# Reshaping a minibinder for a bacterial peptidase C39-like protein

A tryptophan sits at one side of this binding site, offering the broadest ring system of any amino acid to whatever docks beside it. It belongs to our target, a bacterial peptidase C39-like domain-containing protein, and its partner here is a 79-residue minibinder.

Target sequence: MLTDFNSSDLTPEFSEVPEINDSNDLITEVPQTIEIIDGQECVVIGDVEGTADFSHLQGDNPFGYQGTCGLCSCENILDSFGIQVSEADVVKYAIENDLCFEGDPISGDDPGMLGGTTVDGQAQILTDLGVPAHGETGQTLEDLAADIENGNGVIAEVDAGVIWNDPNSSGNGQANHAIVVSGVVRDPATGEIEGFYVNDSGTGEAGKFYDAATFEEAWTNTGGNCVVTDVVRP

Starting binder: EDIFYFDFLDDDLDIEDFAEFLRELKRRGGVGILVRVDDDGEIYYEVVVFNPDYPGLIQVHTFDTKEEAEAYARAELAR

Here is the predicted structure of the unmutated complex.
């Protein structure tokens, strides 16, 4: 359930984008590189390194909230779009506006559940803080690839048990974790999707490759749910 | 030594203290034990365990005795 709180000052400069006198400050073309993955040349599309620079391990906030994968994913997108916020800033905003699962980690509420978000909540946070975004369901790997190839920011809702190959973290066929998807990898000869690059605040790993089969199981088979920005990275 | 204690026998734990405990535990590694007092004045122990491969995930387990809490903490460290 969403409730309106007064927004904090978490959008310092987005509404007043610096005057751009030449086009190299607003890059609309999505980076492409050739990489060797498992002995195979592949095309990598997306600013994987530029997005990875803003990723970090979740849980660094003054509220004791440890379930902040969705909020850290929002933070990663905001930072990569030039809106400088911390995890603490985004968690505070979400609490003030009833956009995350709230509670008291010292009075019996599970810190690992606190800060949990929905796709719609993540989209609202991004939009409120200056990066218009919306939720999508039922998406395919090709739909996801198209968003990344267009330069949109993407947060995917996945089964952590699958993505981490750890049955103890399983969502049992349901998404239970949020990750930022920053790049798609294609076979240049066939155009087939080989996989995606990911920033995962739950592990602290950024710019990590996951093959298409893993993504199909973790994401598509759990509903194909994501948040996609309505604007492209600058 | 991979077990460390935060003692709140004289003061109630608050959220800021808990957040600081989590930061310190993440910085040190290992298993943390919070020593707390309930509304009836009885001491109890909360063991905080990070997944060593996924340190953004924690679990908190409550015990009535120090011996139980320490046994749990040592079992987790041995994993």
């Amino acid at each position: 359930m969403l409730t309106d709180f007064n927004s904090s000052d978490l959008t310092p400069e987005f509404s007043e984008v610096p005057e751009i006198n030449d086009s190299n400050d607003l890059i609309t073309e999505v980076p492409q590189t050739i990489e060797i993955i498992d002995g195979q040349e592949c095309v990598v599309i997306g600013d994987v390194e530029g997005t990875a620079d803003f990723s970090h391990l979740q849980g660094d906030n003054p509220f004791g909230y440890q379930g902040t994968c969705g909020l850290c994913s929002c933070e990663n997108i905001l930072d990569s779009f030039g809106i400088q916020v911390s995890e603490a800033d985004v968690v505070k905003y979400a609490i003030e506006n009833d956009l995350c699962f709230e509670g008291d980690p010292i009075s019996g509420d599970d810190p690992g559940m606190l800060g949990g978000t929905t796709v719609d909540g993540q989209a609202q946070i991004l939009t409120d803080l200056g990066v218009p975004a919306h939720g999508e369901t039922g998406q395919t790997l090709e739909d996801l690839a198209a968003d990344i190839e267009n330069g949109n920011g993407v947060i995917a809702e996945v089964d952590a048990g699958v993505i981490w190959n750890d049955p103890n973290s399983s969502g049992n066929g349901q998404a239970n974790h949020a990750i930022v998807v920053s790049g798609v990898v294609r076979d240049p000869a066939t155009g087939e999707i080989e996989g995606f690059y990911v920033n995962d605040s739950g592990t602290g790993e950024a710019g990590k490759f996951y093959d298409a089969a893993t993504f199909e199981e973790a994401w598509t088979n759990t509903g194909g749910n994501c948040v996609v920005t309505d604007v492209v990275r600058p | 030594e991979d077990i460390f204690y935060f003692d709140f026998l004289d003061d109630d734990l608050d959220i800021e203290d808990f957040a600081e405990f989590l930061r310190e535990l993440k910085r040190r590694g290992g298993v943390g034990i919070l020593v707390r007092v309930d509304d009836d004045g009885e001491i109890y122990y909360e063991v905080v365990v990070f997944n060593p491969d996924y340190p953004g995930l924690i679990q908190v387990h409550t015990f009535d005795t120090k011996e139980e809490a320490e046994a749990y903490a040592r079992a987790e460290l041995a994993r």

That tryptophan is Trp164, and a binder loop spanning residues 54 to 58 reaches across to it. The binder's first helix lies along the target's loop from Gln58 to Gln66 and a neighbouring patch formed by Pro105, Ile106 and Pro111.

All structures and outcomes here are computed, with each verdict drawn from a predicted interface and none from an experiment. Every trial mutates the best binder so far, called the template, and is compared with it.

## Trial 1: D14S/I15D

The binder's Asp14, just before the first helix, grazes the target's Ile106, while Ile15 rests against Phe63, Pro105 and Ile106. With serine and aspartate in their places, predicted binding is weaker, and the model finds no reliable placement. A carboxylate may be unwelcome on a greasy patch beside the target's Asp104.

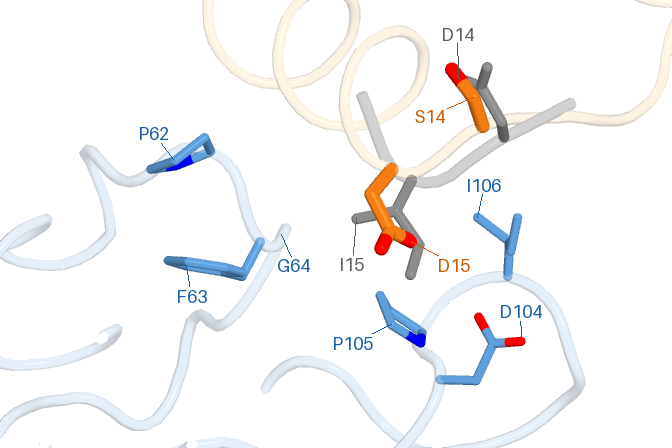
D14S/I15D overlaid on the template's pose near the target's Phe63, Pro105 and Ile106, with old side chains gray, new ones orange and target residues blue. Each close-up shows one of several predicted models, with close polar atoms joined by dashes; only those that persist from model to model count as bonds in the text.

## Trial 2: I15D/Y54N

Aspartate again replaces Ile15, now alongside asparagine at Tyr54. This loop tyrosine lies against the target's Trp164, Asp166 and Thr203 and hydrogen bonds to the Trp164 backbone. The variant ranks lower, its docking uncertain. Both mutations remove nonpolar surface, so either could be responsible.

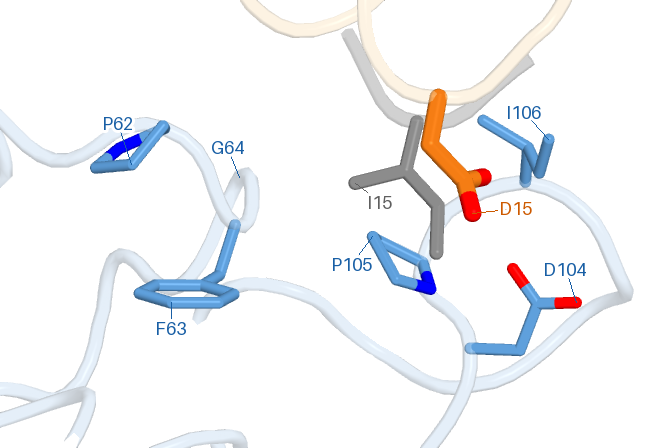
I15D superimposed on the template's pose, beside the target's Phe63, Asp104 and Ile106.

## Trial 3: I15F/L57H

Ile15 becomes an aromatic on the Phe63 patch, and the binder's Leu57, which leans on the target's Trp164, becomes histidine. The pair is predicted to diminish binding. No trustworthy complex emerges to show why, though a rigid ring may fit poorly where isoleucine sat.

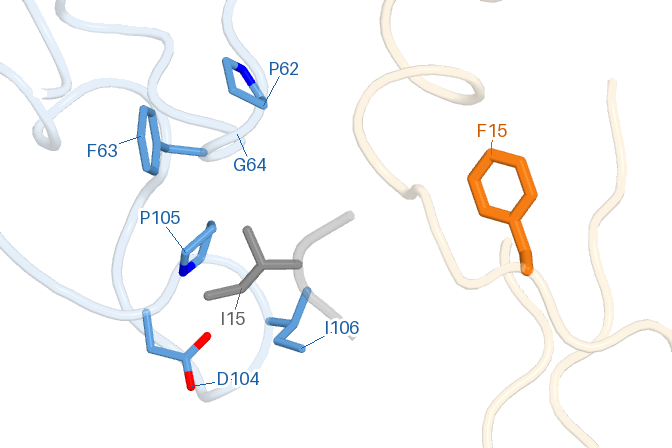
I15F placed on the template's pose, with the target's Phe63, Pro105 and Ile106.

## Trial 4: K26N/Y54L

Lys26, on the first helix, hydrogen bonds to the target's Gln66 and the backbone of Gln58. It shortens to asparagine, while Tyr54 trades its ring beside Trp164 for leucine. This is expected to reduce affinity, and the binder's position is unresolved. Asparagine probably lacks lysine's reach, and leucine has no hydrogen-bonding side chain.

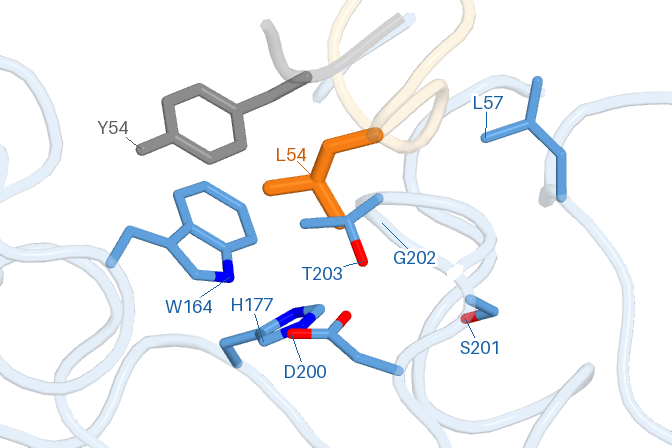
Y54L overlaid on the template's pose near the target's Trp164, Gly202 and Thr203.

## Trial 5: L13I/Y54L

Leucine at position 54 returns, paired with a change of branching at Leu13, a loop residue touching the target's Ile106. The design ranks lower and has no dependable pose. Because L13I is chemically mild, the missing tyrosine is the likelier cause, though it is not tested alone.

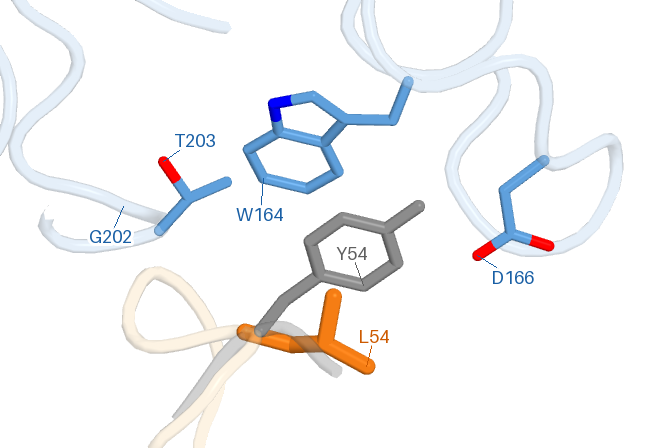
Y54L set onto the template's pose, alongside the target's Trp164, Asp166 and Thr203.

## Trial 6: L22N/G56S

The helical Leu22 covers the target's Gly64 and Gln66, and Gly56 makes a backbone-to-backbone hydrogen bond with the target's Gly202. Changing them to asparagine and serine weakens predicted binding and leaves the docking in doubt. Asparagine is a poor helix former, and the loop may need glycine's flexibility.

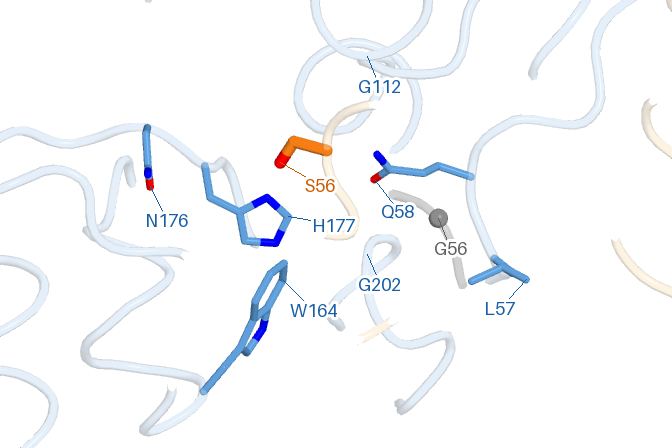
G56S superimposed on the template's pose near the target's Gln58, Trp164 and Gly202.

## Trial 7: L13K/I58T

Lysine replaces Leu13 next to the target's Ile106, and threonine replaces the binder's Ile58, which nestles against Gln66 and Pro111. Predicted binding is weaker, with no convincing arrangement of the two chains. Making both hydrophobic contacts more polar plausibly costs packing.

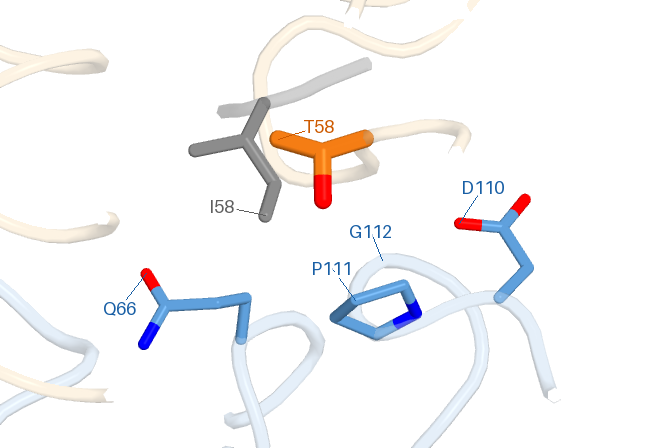
I58T with the target's Gln66, Asp110 and Pro111.

## Trial 8: I15R/Y54D

Ile15, on the Phe63 patch, takes a positive charge, and Tyr54, beside Trp164, takes a negative one. The combination is expected to reduce affinity, and the model cannot place it with confidence. Aspartate could be repelled by the target's Asp166, but this trial cannot separate the two mutations.

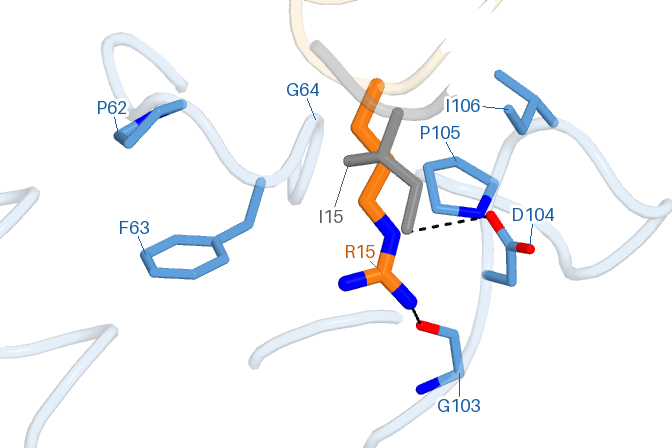
I15R beside the target's Phe63, Asp104, Pro105 and Ile106.

## Trial 9: D14T/F18N

Threonine replaces the peripheral Asp14. Asparagine replaces Phe18, whose ring reaches from the first helix to the target's Gly64, Pro105, Ile106 and Pro111. The result ranks lower, without a settled binding mode. Losing so central a ring seems more consequential than altering a glancing contact.

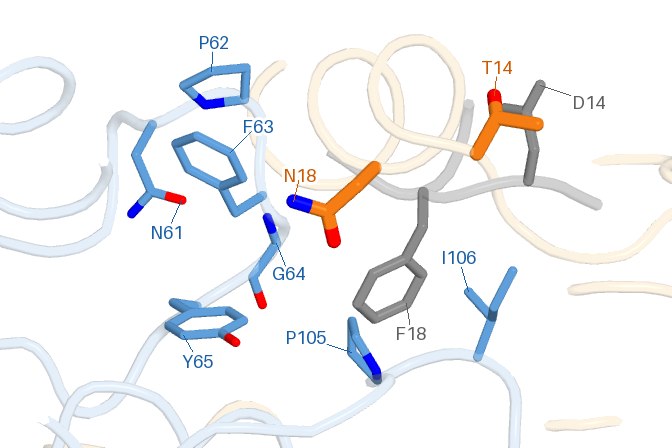
D14T/F18N overlaid on the template's pose near the target's Gly64, Pro105 and Ile106.

## Trial 10: D14K/L22K

Lysines go in at Asp14, on the fringe of the target's Ile106, and at Leu22, over Gly64 and Gln66. They are predicted to diminish binding, and the geometry is unreliable. Although the site is acidic, position 22 may need nonpolar packing more than charge.

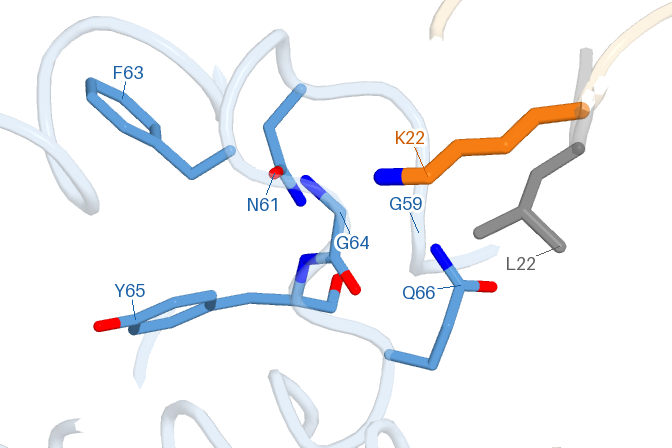
L22K placed on the template's pose near the target's Gly64 and Gln66.

## Trial 11: A19V/E46Q

Ala19, a helix residue touching the target's Pro62, grows to valine. Glu46, on the third strand with no lasting target contact, becomes glutamine. The pair is predicted to boost binding greatly and becomes the template.

Val19 still meets Pro62, and Gln46 has no consistent partner, so the contacts do not explain the size of the gain. Valine may fit the proline more snugly, and removing a negative charge may ease the approach to an acidic target.

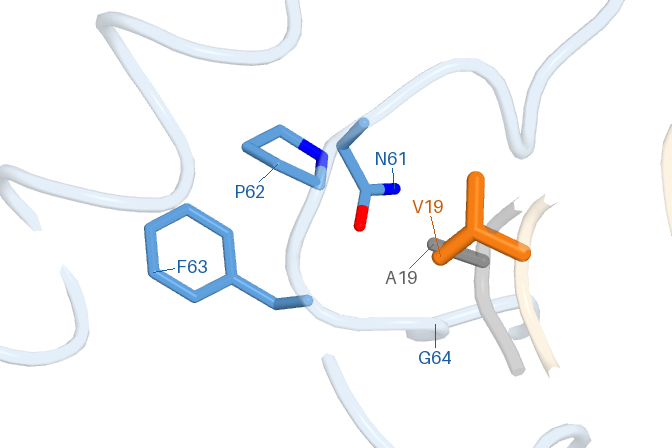
A19V next to the target's Pro62 and Phe63.

## Trial 12: I15R/R36H

In the new template, Ile15 touches the target's Phe63 and Pro105, and Arg36, on the second strand, hydrogen bonds to the Ile106 backbone. With arginine at 15 and histidine at 36, predicted binding is stronger, and both are carried forward.

Arg15 lies along Phe63 and Ile106, hydrogen bonds to the Phe63 backbone and forms a salt bridge with Asp104. His36 settles against Gly108. Elsewhere, the binder's Phe8 takes over from Leu13 on Ile106, Gln46 bonds to the Gly108 backbone and Gly56 bonds to the target's Gln58, while Phe18 loses Gly64 and Ile106.

Arginine seems suited to a greasy patch with an acidic rim, given its hydrocarbon stem and charged tip. Its poorer showing in trial 8 may reflect Y54D or the earlier template, and here it shares credit with R36H.

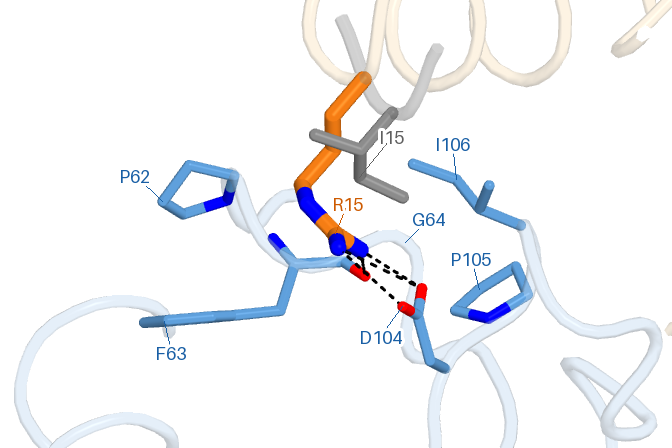
I15R among the target's Phe63, Asp104 and Ile106.

## Trial 13: F18Y/L57N

Phe18, now resting on the target's Pro105, gains a hydroxyl, and the binder's Leu57 on Trp164 becomes asparagine. The variant ranks far lower, so the template stays.

Tyr18 touches Pro105, Ile106 and Pro111, and Leu13 returns to Ile106. However, Phe8 and Arg15 both leave Ile106, and Arg15 loses its bond to Phe63. Asn57 only brushes the target's Gly202. The hydroxyl may nudge the helix out of position, though either mutation could contribute.

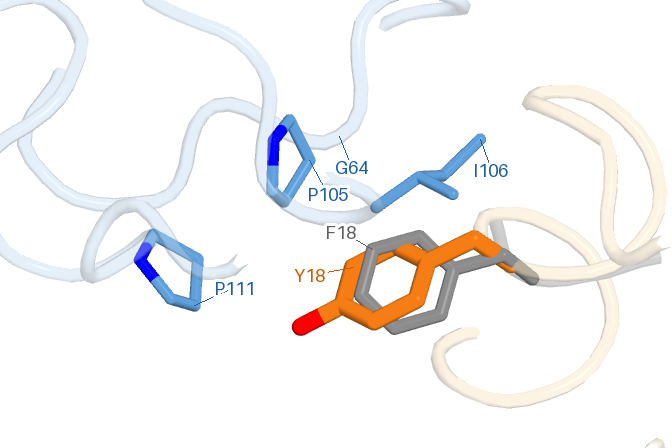
F18Y with the target's Pro105, Ile106 and Pro111.

## Trial 14: F18Y/V60A

Tyrosine again replaces Phe18 over Pro105, while Val60, on the fourth strand against the target's Asp110, shrinks to alanine. This is expected to reduce affinity.

Tyr18 spreads over the same residues as before, and Ala60 touches Asp110 and Pro111, with a backbone hydrogen bond to Asp110. Leu13 regains Ile106 and Leu22 reaches Gly64, but Phe8 leaves Ile106, His36 leaves Gly108 and Lys26 loses the Gln58 backbone. The new contacts apparently do not repay those displaced.

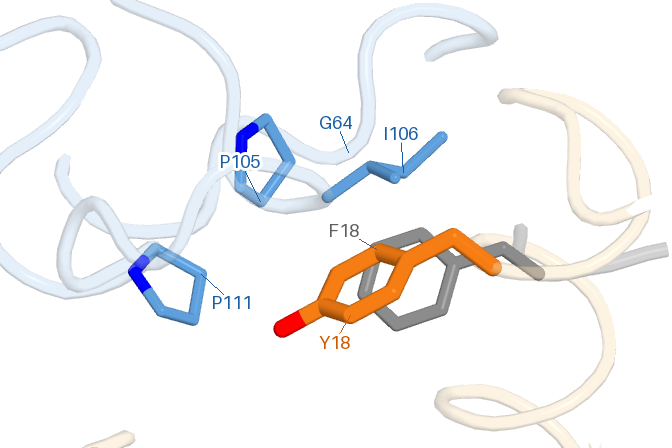
F18Y shown against the target's Gly64, Pro105, Ile106 and Pro111.

## Trial 15: P52K/L57N

Lysine replaces Pro52, a loop residue with no persistent target contact, and asparagine again replaces the binder's Leu57 on Trp164. The design ranks higher and becomes the template.

Asn57 stays against Trp164 and Lys52 finds no regular partner, so the contacts offer little explanation. Lysine might relax the loop or complement the target's negative charge. Asparagine's compatibility here points toward F18Y as the trouble in trial 13.

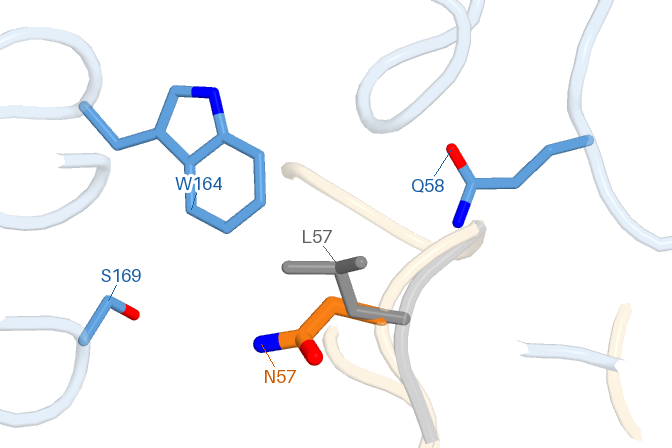
L57N near the target's Gln58, Trp164 and Ser169.

## Trial 16: Y44F/V60A

Tyr44, on the third strand, skims the target's Ser107 and Gly108 and loses its hydroxyl. Val60, currently against Asp110 and Pro111, becomes alanine. Predicted binding is much weaker.

Phe44 rests on Gly108, and Ala60 keeps valine's partners while adding the backbone bond to Asp110. Leu13 and Phe18 regain Ile106 as Phe8 and Arg15 lose it, with Arg15 moving onto Pro105. Lys26 lets go of the Gln58 backbone, as it did with V60A before, suggesting that valine's bulk helps set the binder's angle.

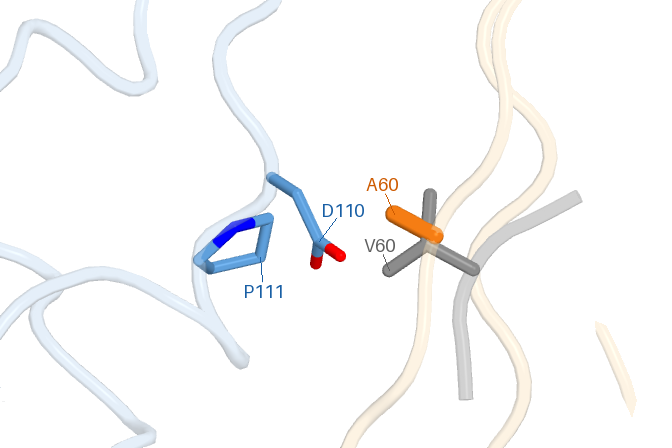
V60A beside the target's Asp110 and Pro111.

## The resulting design

The overall best is the design from trial 15, carrying I15R/A19V/R36H/E46Q/P52K/L57N. It ranks far higher than the start, and its interface is predicted with confidence.

Final binder: EDIFYFDFLDDDLDREDFVEFLRELKRRGGVGILVHVDDDGEIYYQVVVFNKDYPGNIQVHTFDTKEEAEAYARAELAR

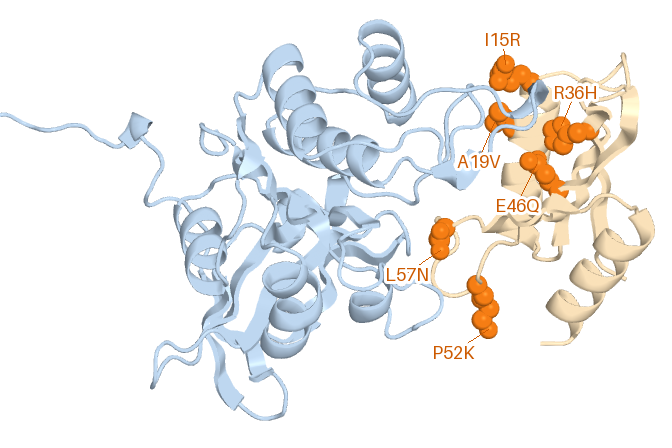
The whole final complex, with the target pale blue, the binder pale orange and side chains that differ from the start as orange spheres.

## What this target wants

Along the binder's first helix, the predictions favor nonpolar packing flanked by long positive side chains. Phe18, Val19 and Leu22 meet the target's Pro105, Pro62 and Gln66, respectively. Arg15 pairs with Asp104, Arg23 with Asp60, and Lys26 hydrogen bonds to Gln58 and Gln66.

At the target's Trp164, they favor tyrosine at binder position 54, with Pro55 and Gly56 holding the loop against Thr203 and Gly202. Position 57 accepts leucine or asparagine. The binder's hydrophobic Phe8 covers Ile106, and its Ile58 and Val60 cover Pro111, while the polar His36 and Gln46 meet Gly108.

The predictions discourage aspartate or phenylalanine at 15, asparagine or tyrosine at 18, polar residues at 22, alanine at 60 and any tested replacement of Tyr54. Since mutations always came in pairs, each preference is an inference. Extra local contacts also deserve caution, because variants that gained them while loosening Phe8 and either Arg15 or Lys26 ranked lower.